Scientist: The target is a phage gp6-like head-tail connector protein: MDEHKLLKPFKERMRVFHDLDDDNLSLILKSSESALKGLLGFDLMDYESGKELIMERSRYVFNDCLELFYDSFKNEIARLAIEEMEREYESKNDSTI

The starting binder is a nanobody: QVQLVESGGALVQPGGSLRLSCAASGFTISKSIMRWYRQAPGKEREWVAGILLTLDVTSYEDSVKGRFTISRDDARNTVYLQMNSLKPEDTAVYYCAKVEYRSSRSRYLYWGQGTQVTVSS

Here is the predicted structure of the unmutated complex.
Amino acid sequence: MDEHKLLKPFKERMRVFHDLDDDNLSLILKSSESALKGLLGFDLMDYESGKELIMERSRYVFNDCLELFYDSFKNEIARLAIEEMEREYESKNDSTI
Amino acid sequence: QVQLVESGGALVQPGGSLRLSCAASGFTISKSIMRWYRQAPGKEREWVAGILLTLDVTSYEDSVKGRFTISRDDARNTVYLQMNSLKPEDTAVYYCAKVEYRSSRSRYLYWGQGTQVTVSS
């Protein structure tokens, strides 16, 4: 199973000092990344605040309190969405510029 | 196949109002980030407003805050820009844009053809 890129910082946050749960923790991280991308419509790994949200959602999943995550982090999610909306992008439809 | 068609641009007097429409096809707006831009003569295209439709989160450029409002009609697959208290400085071609991701690290915009807004006495 491929290790999630956030596994090491996530284990540090969770104070997990062994490797016995690495596959399960990676699955939780992958699920959180997918769920937040589905909600927001863009890839959160490009943002430090996005990585934070992935790890916090994963901590809520691990502690069996996922139902509380969205309301607890709605302001952080909104700020990230605003940052994405204000980001400069490459034009694809170049008939004018 | 993504297409955006802006409409509703007109000549209006200062203090007037307009509602611009952006009809989308080739994708469903409800799971997208949609943006409005404008380009005044001799200037670069600038961001005006955006909406993340999954959460109804909106953001506006400072000079239009309180005057412009993004809204949506999911049944018509259309986004609107309500522009109130228009000023001569708002004169521009207004463009609707859809954010597209090519990969986890690449993002770019599809543009419509634009609609002209002119605010003049």

How does it sit on the target?

Colleague: The predictions don't settle on a position for it. Every structure and every change in binding here is computed, and none is confirmed by experiment. Substitutions are always in the binder, numbered sequentially rather than by an antibody scheme. Each design is built on, and compared with, the best so far, which is the reference.

Scientist: In which direction does L55D, in CDR2, push binding?

Colleague: Downward, by prediction. A hydrophobic leucine becomes a short, negatively charged aspartate, which is costly to bury. Neither version has a reliable placement, though, so no contact explains the loss.

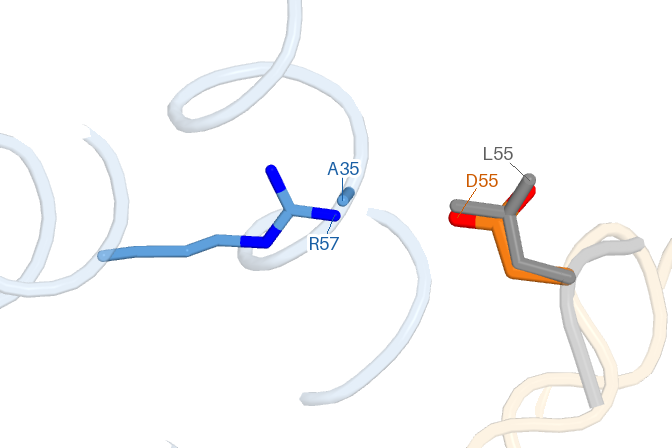
L55D near target A35 and R57, with the old binder overlaid on the new pose, the old side chain gray, the new orange and target residues blue. Here and below, any dashes link polar atoms that lie close in one sampled model; the text follows the consensus of the predictions, so the two can differ.

Scientist: With V57W+R107G, would the binder hold on more firmly?

Colleague: No, less firmly, as modelled. CDR2 gains a bulky aromatic ring, while CDR3 trades a positive charge for flexible glycine. The placement stays uncertain, and either substitution could be responsible.

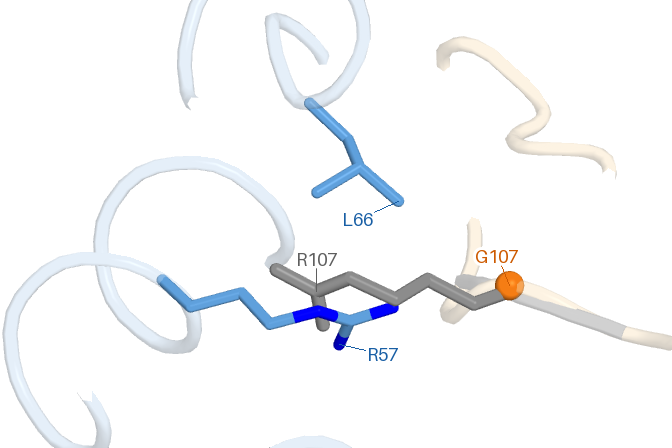
R107G near target R57 and L66, with the old binder overlaid on the new pose.

Scientist: Is binding better after T54L+S59R, or not?

Colleague: Not. It's predicted to be worse. Two small hydroxyl-bearing residues in CDR2 give way to a hydrophobic one and a long, charged one. Without a dependable pose, I can't say which matters.

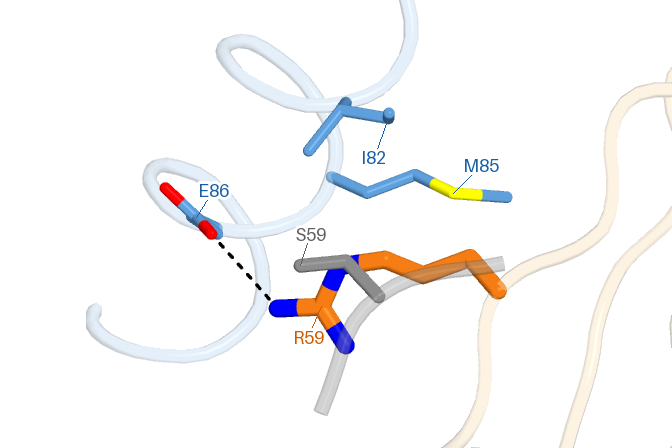
S59R with target I82, M85 and E86.

Scientist: What's the effect of L109I?

Colleague: Positive, in the predictions, so this becomes the reference. The binder now takes a definite position, with I109 in CDR3 against target Y89. Isoleucine is as large as leucine but branches closer to the backbone, which may favor a loop shape that suits the target.

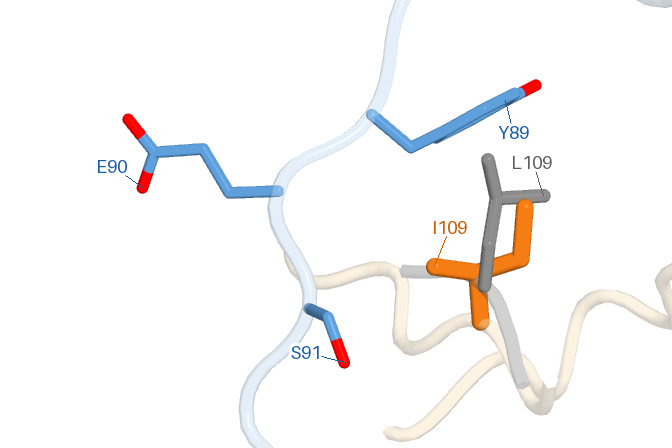
L109I with target Y89, E90 and S91.

Scientist: Would L52N+S106G make the binder better?

Colleague: Probably, yes; predicted binding improves, and both carry forward. In CDR2, L52 rests against target L40 and A81, whereas N52 hydrogen-bonds to the backbone of L40. That is the end of a helix, where backbone groups often lack partners and an amide can supply one. Position 106 in CDR3 has no lasting contact either way, though glycine could alter the loop, so neither substitution gets sole credit.

The binder also shifts. Its I33 moves from target M85 to G41, and its L55 gains target L40 and I77. Its R35 and T54 lose hydrogen bonds to the target backbone at M85 and L39, respectively.

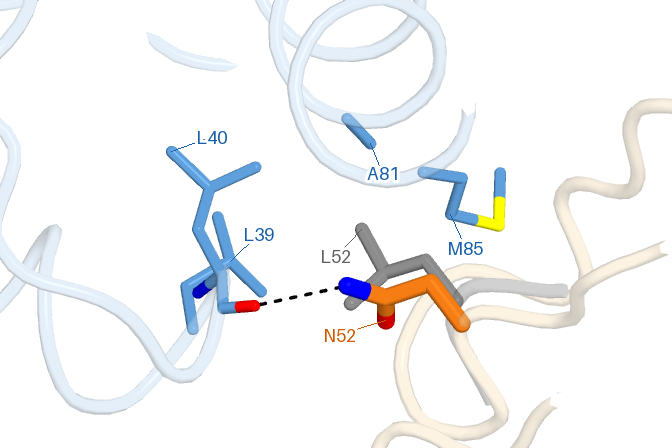
L52N with target L39, L40, A81 and M85.

Scientist: In which direction does S59I+Y110R push binding?

Colleague: Sharply downward, as computed. In the reference, S59 in CDR2 fits against target I82 and M85 and hydrogen-bonds to E86, while Y110 in CDR3 lies on target I97. Isoleucine can't make that bond, and arginine puts a charge beside a hydrophobic partner. Either could explain why no clear pose remains.

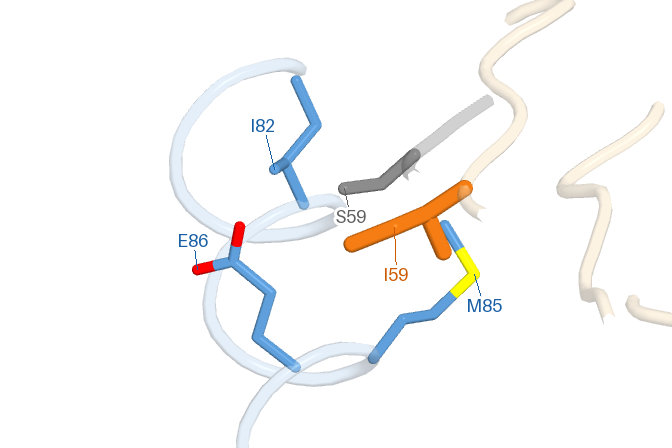
S59I with target I82, M85 and E86.

Scientist: Would I33V+N52Q give a firmer hold?

Colleague: No, the predicted hold is weaker. In CDR1, V33 meets target M85 where I33 meets target G41. Q52 hydrogen-bonds to the backbone of target L39 and L40 and touches L40, A81 and M85. But the binder shifts, taking its S59 off target M85 and bringing its R107 near target R87, another positive charge. Those costs may outweigh the added contacts.

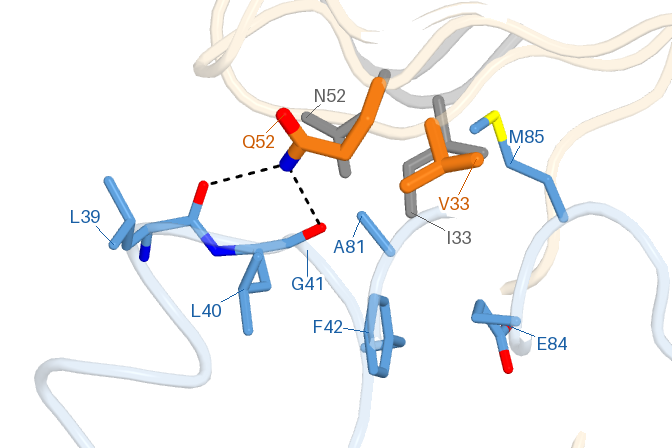
I33V+N52Q with target L39, L40, G41, F42, A81, E84 and M85.

Scientist: Is binding better after going back with I109L, or not?

Colleague: Not. The prediction is worse, again favoring isoleucine. I109 now only grazes the target's tail at S95, T96 and I97, and L109 brushes target E90, S91, N93 and D94. The effect seems indirect: the pose moves, binder R35 loses a salt bridge to target E84, and binder I33 leaves target G41. Binder N52 switches its bond from target L40 to L39. New contacts, from binder Q1 to target I97 and binder Y101 to target K37, apparently don't compensate.

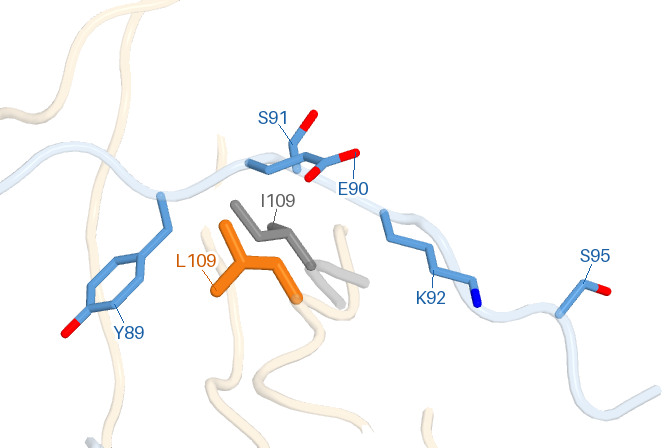
I109L with target Y89, E90, S91, K92 and S95.

Scientist: What's the effect of G50L+T54D?

Colleague: Negative, and strongly so in the predictions. In CDR2, G50 just reaches target M85, and T54 leans on target L39. Leucine may not fit where glycine sits, and aspartate brings charge to a hydrophobic contact. The binder loses its defined position, but the two effects can't be separated.

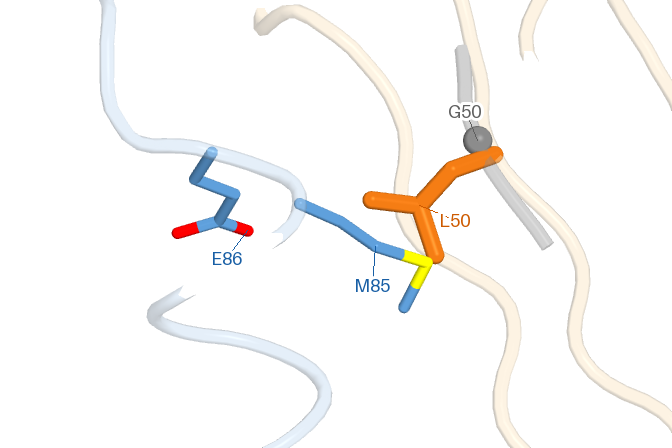
G50L near target M85 and E86, with the variant overlaid on the earlier design's pose.

Scientist: Would N52R make the binder better?

Colleague: Probably not; it looks far worse as modelled. Asparagine's hydrogen bond to the backbone of target L40 gives way to an uncertain placement. Arginine can donate hydrogen bonds too, but it is likely too long, or too hard to bury, at this helix end.

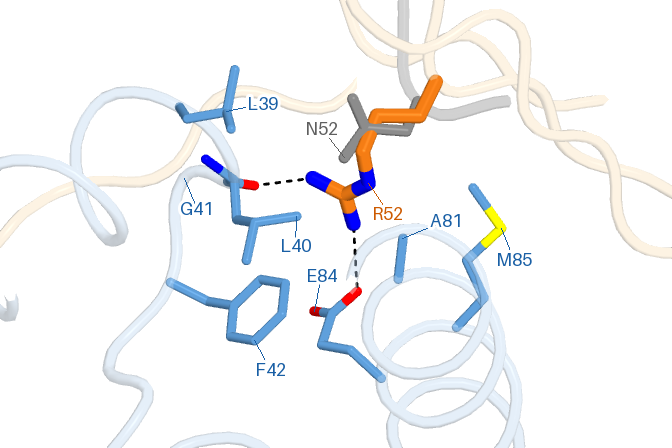
N52R with target L39, L40, G41, F42, A81, E84 and M85.

Scientist: Which way does Y110W push binding?

Colleague: Far downward, by prediction. Y110 lies against target I97, and with tryptophan no reliable pose emerges. Being aromatic evidently isn't enough; the larger ring may not fit, or tyrosine's hydroxyl may matter.

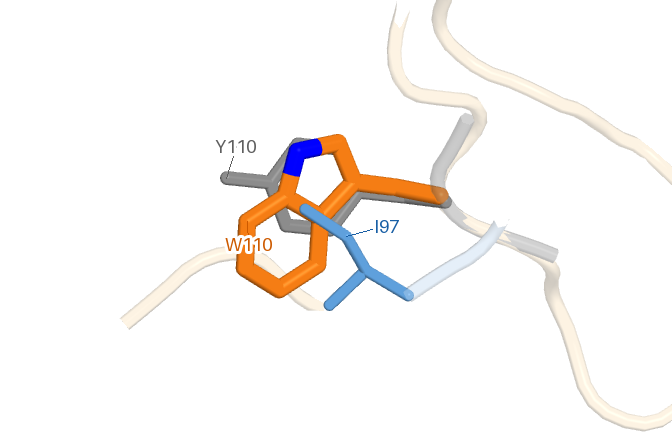
Y110W with target I97.

Scientist: With R35N, would the binder hold on more firmly?

Colleague: No, it's expected to hold much less firmly. R35 in CDR1 forms the salt bridge with target E84. Asparagine is shorter and neutral, and the binder no longer settles in place. That suggests the charge pair is an anchor.

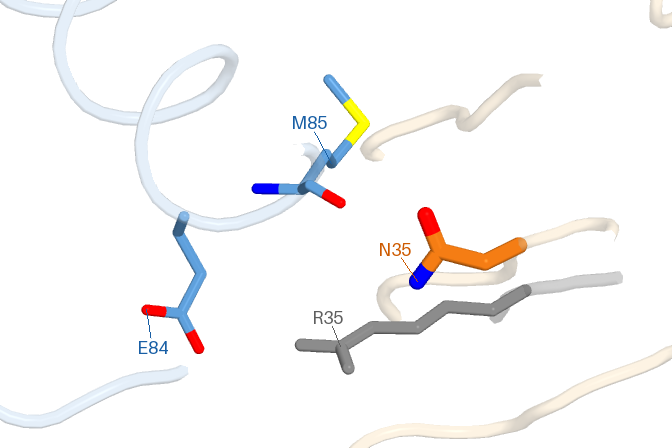
R35N with target E84 and M85.

Scientist: Is binding better after R102W, or not?

Colleague: Not. It's computed to be worse. Neither side chain at this CDR3 position keeps in touch with the target, but the pose changes. Binder Y101 gives up its hydrogen bond and packing with target E84 and meets target D43. Binder R107 approaches the like-charged target R87, and binder I33 leaves target G41, although binder R35 gains target Y89. The bulky ring may disturb its neighbors in the loop.

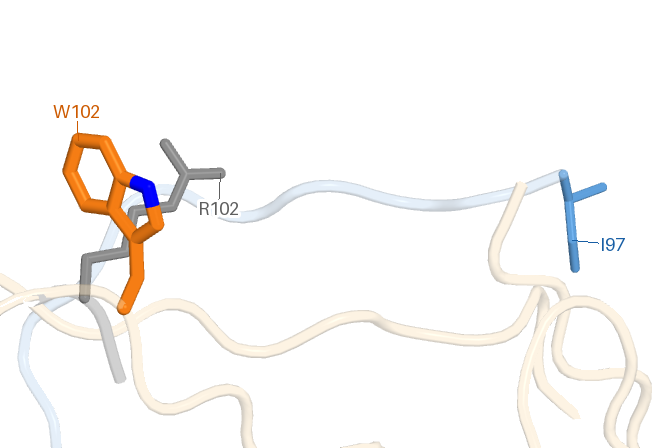
R102W with target I97.

Scientist: What's the effect of I51R+Y110R?

Colleague: Negative, by a wide predicted margin. I51 in CDR2 only skims target M85, but this position usually faces the nanobody's core, where charge is poorly tolerated. Y110R again removes the ring that meets target I97. No trustworthy pose remains, and either substitution could be the cause.

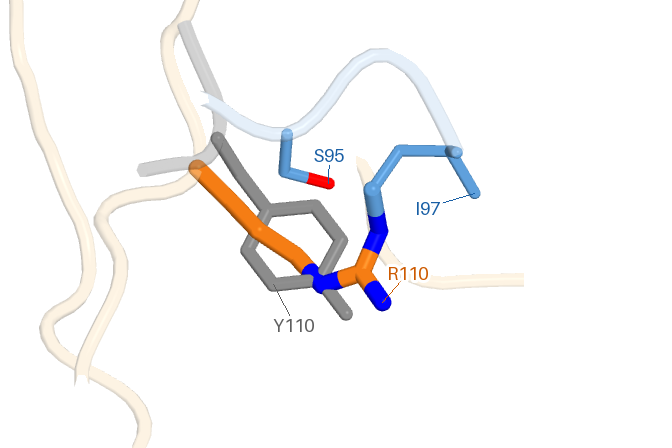
Y110R with target S95 and I97.

Scientist: Would G50V make the binder better?

Colleague: Probably not; predicted binding is far worse. Glycine's light touch on target M85 gives way to no definite placement. This design isolates position 50, and together with the leucine design it suggests there is little room for a side chain.

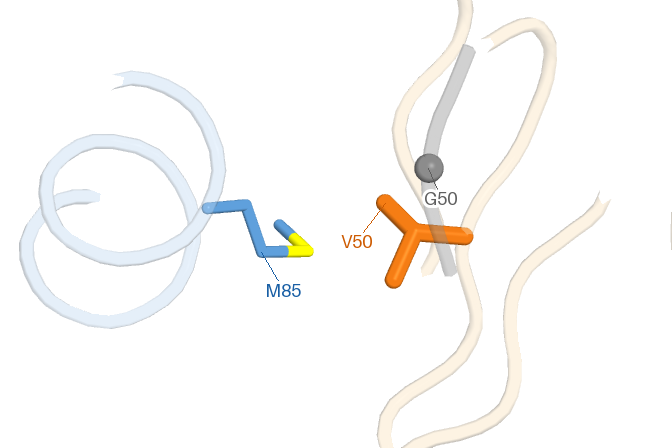
G50V with target M85.

Scientist: In which direction does I109D push binding?

Colleague: Downward, as modelled. Aspartate loses isoleucine's faint contact with the target's tail, the binder shifts, and its R35 parts from target E84. Leucine costs the same salt bridge, so isoleucine may help hold the geometry that the bridge needs.

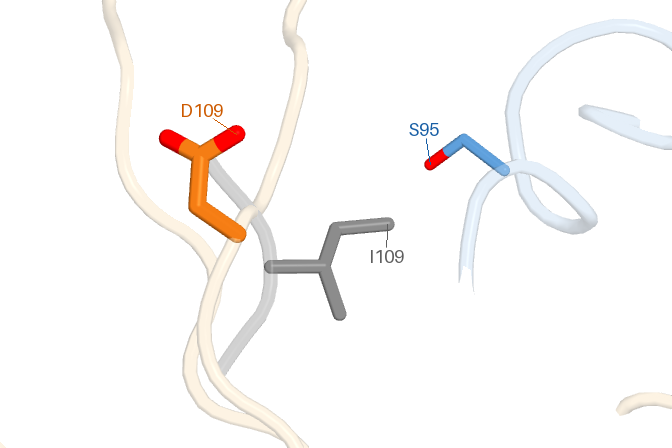
I109D with target S95.

Scientist: Would L55I+R102S give a firmer hold?

Colleague: Yes, a firmer one is predicted, and this becomes the reference. I55 covers the same hydrophobic patch as leucine, target L39, L40 and I77, while S102, like arginine, has no persistent partner. The contacts don't explain the gain. A snugger fit at 55 and less bulk or charge at 102 are both possible.

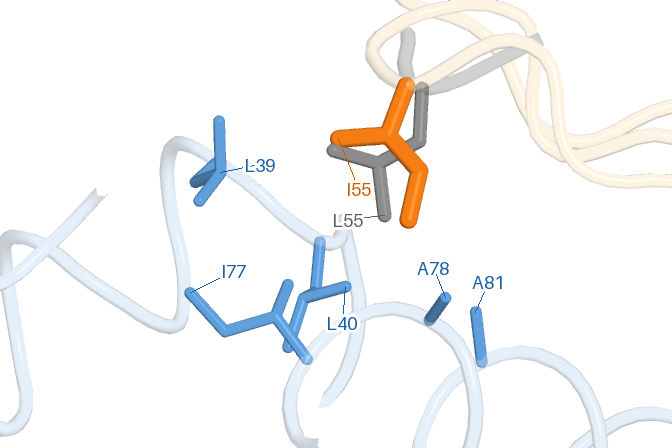
L55I with target L39, L40, I77, A78 and A81.

Scientist: Is binding better after T54R, or not?

Colleague: Better, yes, by prediction, and it is kept. In the current reference, T54 touches target L39 and hydrogen-bonds to its backbone. R54 instead bonds to the backbone of target G38 and lies along L40 and G41, while binder I33 loses its contact with G41. A positive charge suits the exposed carbonyls at a helix's C-terminal end, which may explain the gain.

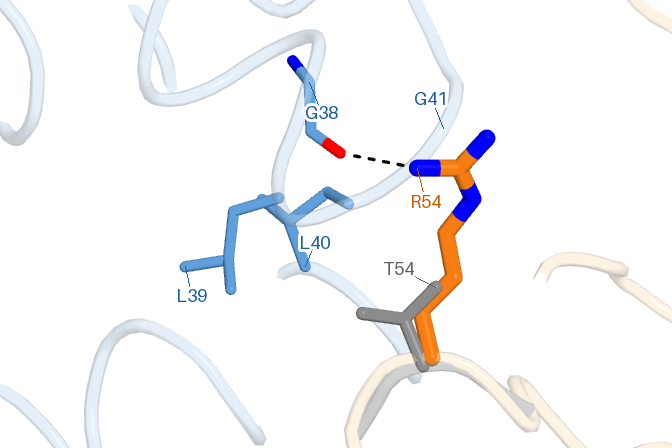
T54R with target G38, L39, L40 and G41.

Scientist: Which design is best overall?

Colleague: The one carrying L52N+T54R+L55I+R102S+S106G+L109I. Its predicted binding is far better than the starting design's, with moderate confidence in the interface.

Its sequence is: QVQLVESGGALVQPGGSLRLSCAASGFTISKSIMRWYRQAPGKEREWVAGINLRIDVTSYEDSVKGRFTISRDDARNTVYLQMNSLKPEDTAVYYCAKVEYSSSRGRYIYWGQGTQVTVSS

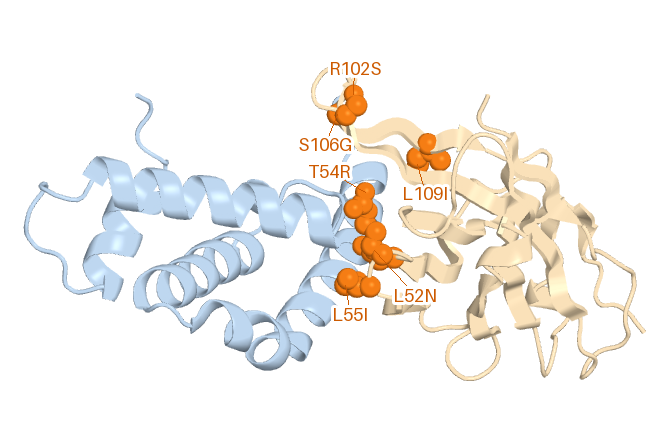
The final complex, with the target pale blue, the binder pale orange and side chains that differ from the start as orange spheres.

Scientist: So what does this target want from a binder?

Colleague: The predictions favor hydrogen-bond donors at the helix end, with binder N52 and R54 reaching the backbone of target L40 and G38, respectively. Beside them, they favor compact side chains on hydrophobic surface: binder I55 on target L39 and L40, binder V57 on target A78, A81 and I82, and binder S59 on target I82 and M85.

The target's acidic E84 and E88 call for positive partners, with binder R35 bridging to both and binder R107 to E88. Aromatic rings complete the interface: binder Y101 meets target F42 and hydrogen-bonds to E84, and framework W47 rests on target Y89.

The predictions also favor keeping the binder's G50, I109 and Y110, despite their modest contacts. They argue against bulk at 50, arginine at 52, tryptophan at 102 or 110, and losing the arginine at 35. More tentatively, they disfavor poses that bring binder R107 close to target R87.